# Side-chain changes in a minibinder against acylphosphatase

Target, acylphosphatase: MTHDDTTTRIHVTITGLVQGVGFRYFATTQARRYGITGWAHNRHNGSVEIEAQGQADNLRQFTRQLHKGPRWSNVEHITITEIPALANERTFIVK

Starting minibinder: SKEDEELRQLIREIWQEALEHLKNSVLDPDVLKDLKRLFKILQEKAKEYGVELPPISEEDLKRQEKIVEEQKKRKANQ

This is the structural model for those sequences.
């Protein structure tokens, strides 16, 4: 039997009208919904940076929501890269 | 419509997460500034879409404002 490891961690950069519109808090609502741990942070260049970790299927659902954002936001571009998973992360925070 | 009700629920959820962040964290000045701007935006959206929002805790807000003001004083003296 193969050893399945479905836990995935990603680094996400989101550009557009995404700061000051509740995007980080929107991400928190979606992270709670899909069991995602990590953090969301506003970069000085106007982008939102996210690290997110969870089961691969749930993480895909989470990223679909990031493409939408709150209705009053405007997501212009998202860059997603896989990064090494962390042990023992339990929460998703706004920092 | 279904889309409008989903939007109303999203407004409530973001509001609640923002209130929890205000209550449960020590916020650095930029985060508090962003959060205050968000409250204004969400109140405008709530009015537009007919959403009732719980009030912002004045006690929590004043606590965070005092913390930020002390940080500004320390930076101004550097």

All structures and outcomes here are computed, not measured, with each effect judged by comparing predicted interfaces.

## Design 1: H21V

H21, on the binder's first helix, hydrogen-bonds to target Y25 and rests against both Y25 and V94. With valine there, predicted binding is reduced, and the start remains the parent sequence. The variant cannot be placed reliably, but valine plausibly fails to replace either the ring or its hydrogen bond.

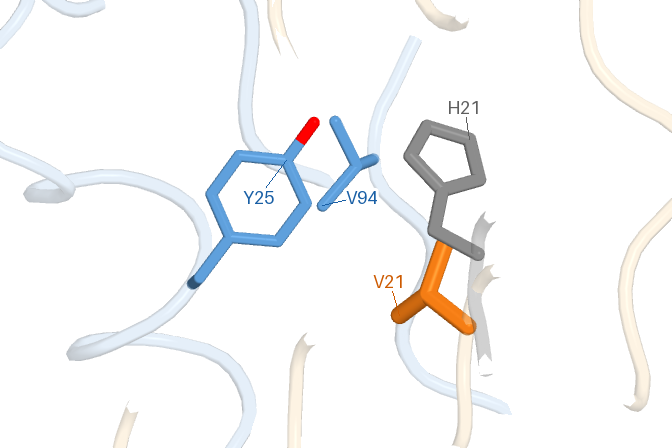
H21V beside target Y25 and V94, with the old side chain gray, the new one orange and target residues blue. Only one of the repeated predictions is pictured each time, with dashes for its possible hydrogen bonds; the discussion ignores those that don't recur across predictions.

## Design 2: D34Y

On the binder's second helix, D34 forms a salt bridge with target R24 and a hydrogen bond with target N42. Tyrosine is expected to hurt badly. The docking becomes uncertain, probably because a bulky, neutral ring cannot stand in for a compact carboxylate.

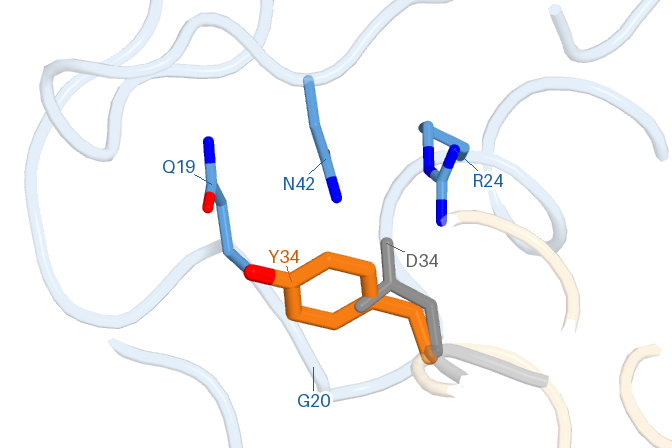
D34Y laid onto the earlier design's pose, with target Q19, G20, R24 and N42.

## Design 3: R37Q

Binder R37, also on the second helix, only grazes G20 in a target loop. Glutamine is far inferior by the score and leaves no dependable model of the complex. Such a faint original contact does not explain so large a loss.

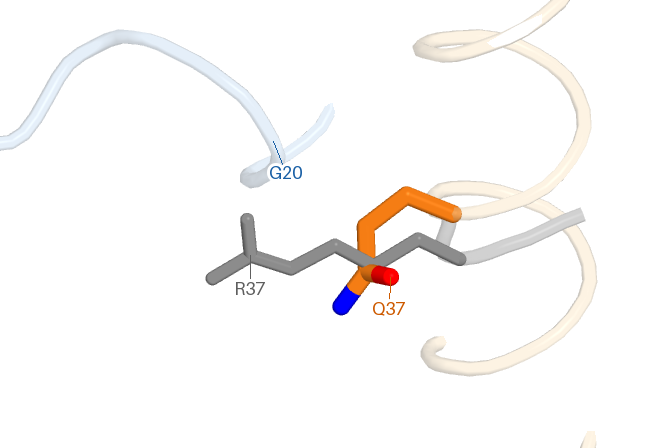
R37Q next to target G20.

## Design 4: I14Y

I14, on the binder's first helix, nestles against target F26, P70 and W72. Changing it to tyrosine sharply reduces predicted binding. No trustworthy arrangement emerges, though a rigid ring with a polar tip may fit this hydrophobic patch poorly.

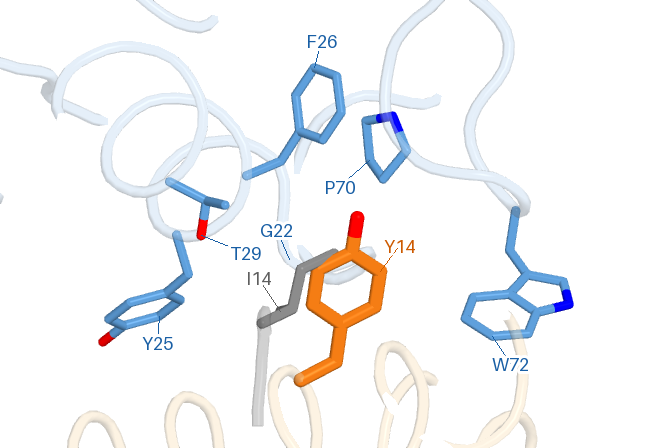
I14Y among target residues including F26, P70 and W72.

## Design 5: H21W

Binder H21, the neighbor of target Y25 and V94, now becomes tryptophan. This design is far inferior to the parent sequence by the score. Its placement is unresolved, but a ring alone seems insufficient: histidine's size and hydrogen-bonding geometry may both matter.

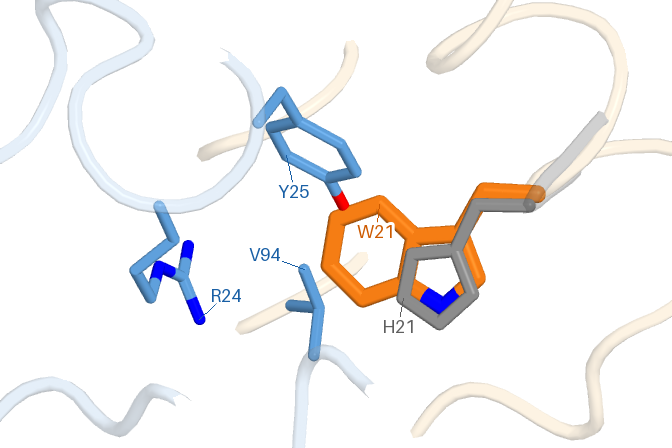
H21W laid onto the earlier design's pose, with target R24, Y25 and V94.

## Design 6: E17A

E17, on the binder's first helix, lies against Y25, T28 and T29 of a target helix and forms a salt bridge with target R32. Alanine improves predicted binding, so E17A joins the parent sequence.

A17 keeps only the contact with target Y25. Perhaps glutamate crowds the facing helices, or partly burying its charge costs more than the salt bridge repays.

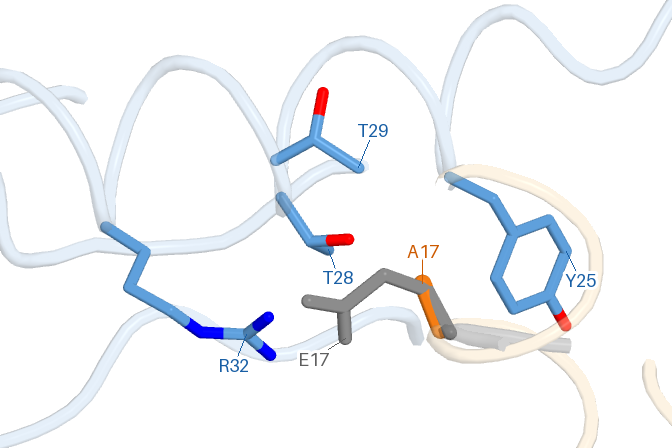
E17A facing target Y25, T28, T29 and R32.

## Design 7: H21E

In the new parent sequence, binder H21 keeps its earlier contacts and also hydrogen-bonds to the backbone of target V94. Predicted binding is greatly reduced with glutamate, and the binder's position becomes unclear. Like valine and tryptophan, glutamate probably cannot reproduce the fit of histidine's small polar ring.

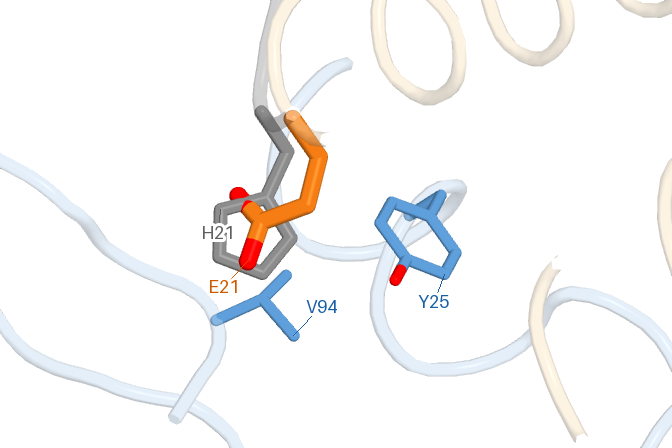
E21 and the original histidine in H21E, near target Y25 and V94.

## Design 8: K45F

K45, on the binder's second helix, leans on target W72. Phenylalanine is expected to hurt and is not kept. F45 still meets W72, but binder I14 loses contact with target P70, suggesting that the new ring disturbs nearby packing.

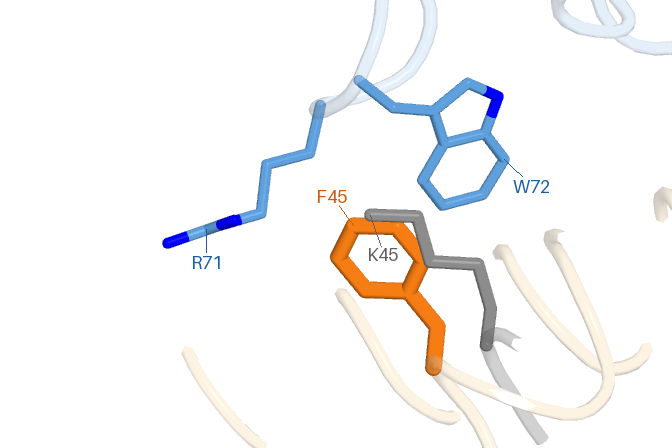
K45F with target R71 and W72.

## Design 9: V31K

V31, on the binder's second helix, makes only glancing contact with target R24, Y25 and K95. The lysine design is inferior by the score. K31 merely brushes K95, and binder D34 loses its salt bridge to R24. Adding positive charge near two positive target residues is a likely cause.

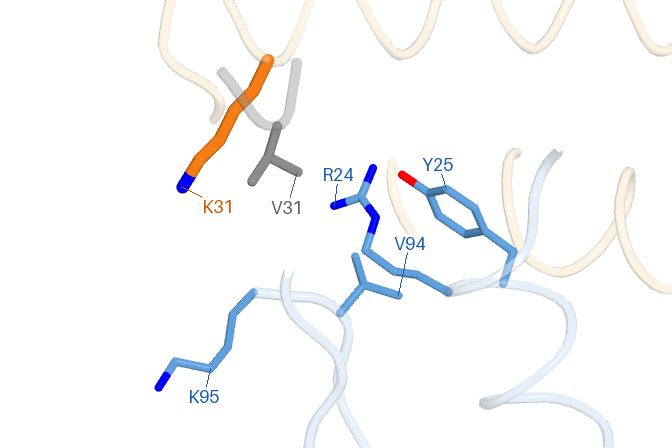
V31K near target R24, Y25, V94 and K95.

## Design 10: I14M

Binder I14, in the patch formed by target F26, P70 and W72, changes to methionine. Predicted binding is improved, and the parent sequence becomes I14M+E17A.

M14 retains those partners and reaches target G22. Binder R37 and I41 settle against target G20 and W72, respectively, while binder L7 and I11 lose W72 and binder L10 loses P70. A flexible, nonpolar chain may follow this surface in a way that tyrosine cannot.

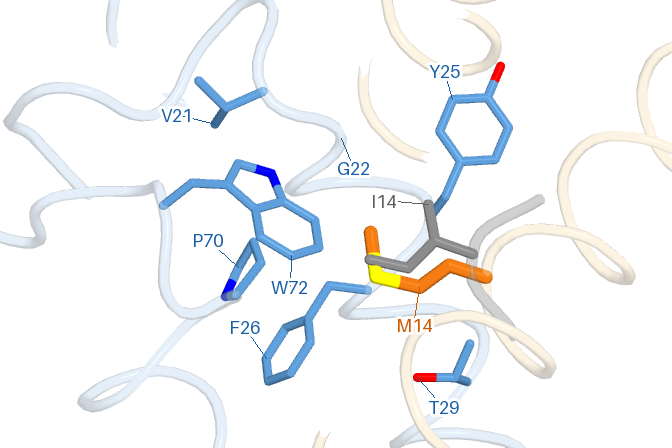
I14M amid target residues including G22, F26, P70 and W72.

## Design 11: L42E

L42, on the binder's second helix, sits against target W72. Glutamate is expected to hurt severely. No reliable complex is predicted, but a charge is likely a poor substitute for a hydrocarbon side chain beside the tryptophan ring.

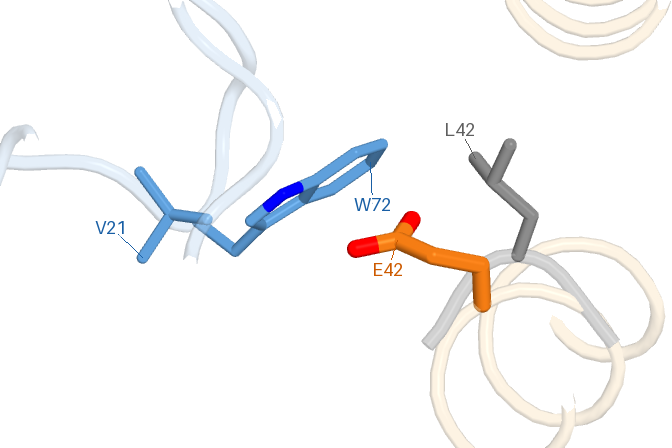
L42E laid onto the earlier design's pose, with target V21 and W72.

## Design 12: E13Y

E13, on the binder's first helix, touches target T29. With tyrosine in its place, predicted binding is strongly reduced. The binding mode is uncertain, and the original contact does not reveal whether added bulk or lost charge is responsible.

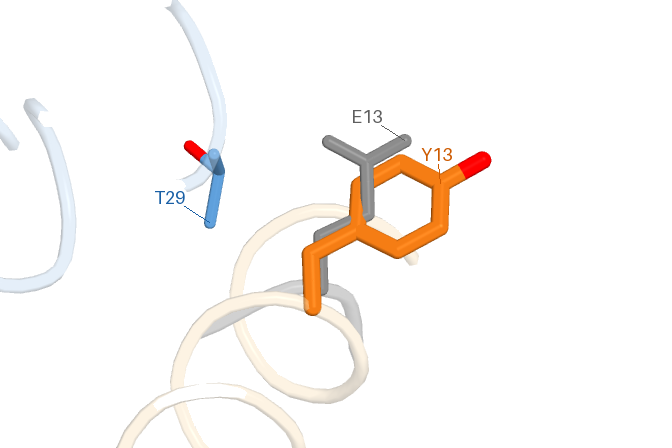
E13Y beside target T29.

## Design 13: R74K

R74 lies on the binder's third helix, with no consistent target partner. Lysine leaves predicted binding essentially unchanged, and the parent sequence keeps arginine. K74 likewise finds no lasting contact, as seems reasonable for a charge-preserving change away from the interface.

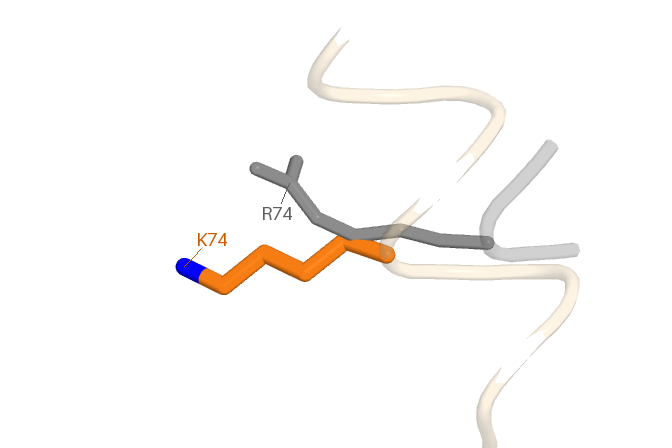
R74K, with no target residue close enough to draw.

## Design 14: L38Y

L38, on the binder's second helix, presses against target G22 and Y25. By the score, tyrosine is far inferior. The variant has no convincing placement. Because glycine exposes the target's backbone to close approach, there may be too little room here for a large ring.

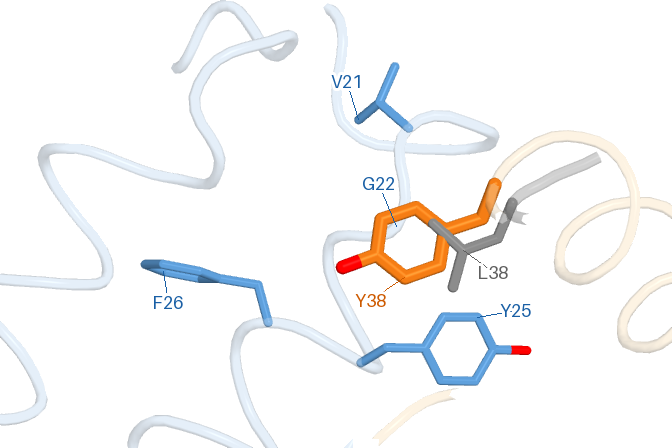
L38Y with target V21, G22, Y25 and F26.

## Design 15: V31N

Binder V31, now just skimming target R24 and Y25, becomes asparagine. The change is expected to help, making the parent sequence I14M+E17A+V31N. N31 hydrogen-bonds to R24. Its neutral amide probably suits the arginine by offering an acceptor where lysine brings a like charge.

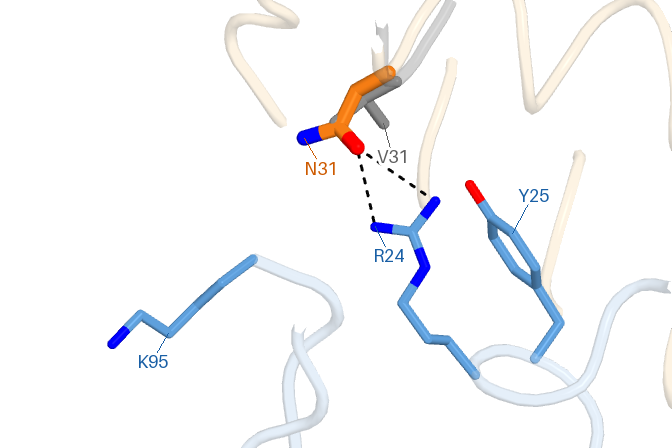
V31N near target R24, Y25 and K95.

## Design 16: L38V

Binder L38, still against target G22 and Y25, is shortened to valine. This design is superior by the score, and the change is kept.

V38 holds both contacts and adds target G20. Binder A18 gains target Y25, binder I41 gains target V21, and binder D34 hydrogen-bonds to the G20 backbone, although binder E13 loses a salt bridge to target R33. Together with L38Y, this suggests that less bulk lets the binder sit closer.

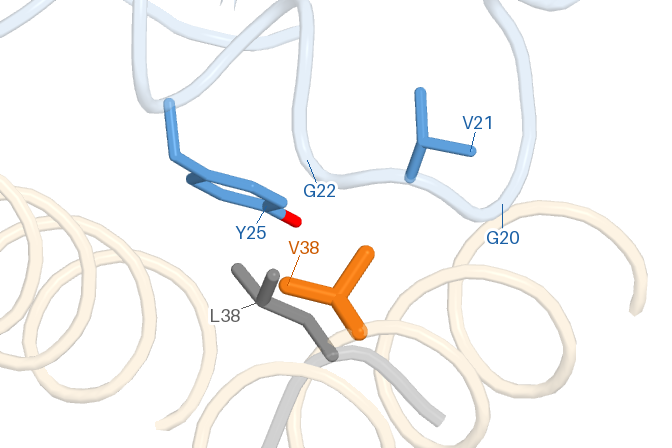
L38V facing target G20, V21, G22 and Y25.

## The resulting design: I14M+E17A+V31N+L38V

The best design overall is: SKEDEELRQLIREMWQAALEHLKNSVLDPDNLKDLKRVFKILQEKAKEYGVELPPISEEDLKRQEKIVEEQKKRKANQ

Its predicted binding is greatly improved over the start, and its interface is modelled with confidence.

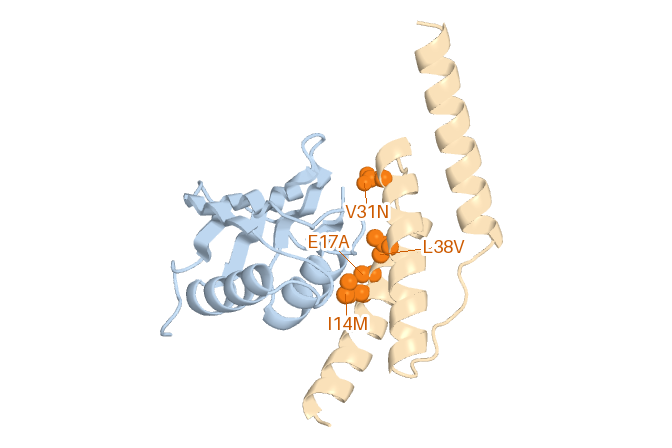
The whole final complex, with the target pale blue, the binder pale orange and the side chains of I14M+E17A+V31N+L38V as orange spheres.

## What this target wants from a binder

The predictions favor nonpolar cover for target F26, P70 and W72. Flexible methionine suits binder position 14, supported in the final model by binder L7, L10, I11, I41, L42 and the long side chain of K45. Along target Y25 and the G20–G22 loop, they favor small side chains: alanine at binder position 17 and valine at 38.

The preferred polar groups are specific. Binder H21 bridges target Y25 and V94, and outscores every replacement tried. Target R24 is best served by a carboxylate at binder position 34 and a neutral amide at 31. Binder E13 and R37 are also favored over their tested replacements, for less clear reasons.

The predictions argue against tyrosine at binder positions 13, 14, 34 and 38, phenylalanine at 45, positive charge at 31 and negative charge at 42. Every aromatic side chain introduced reduces predicted binding, which suggests that this surface rewards close fit more than added bulk.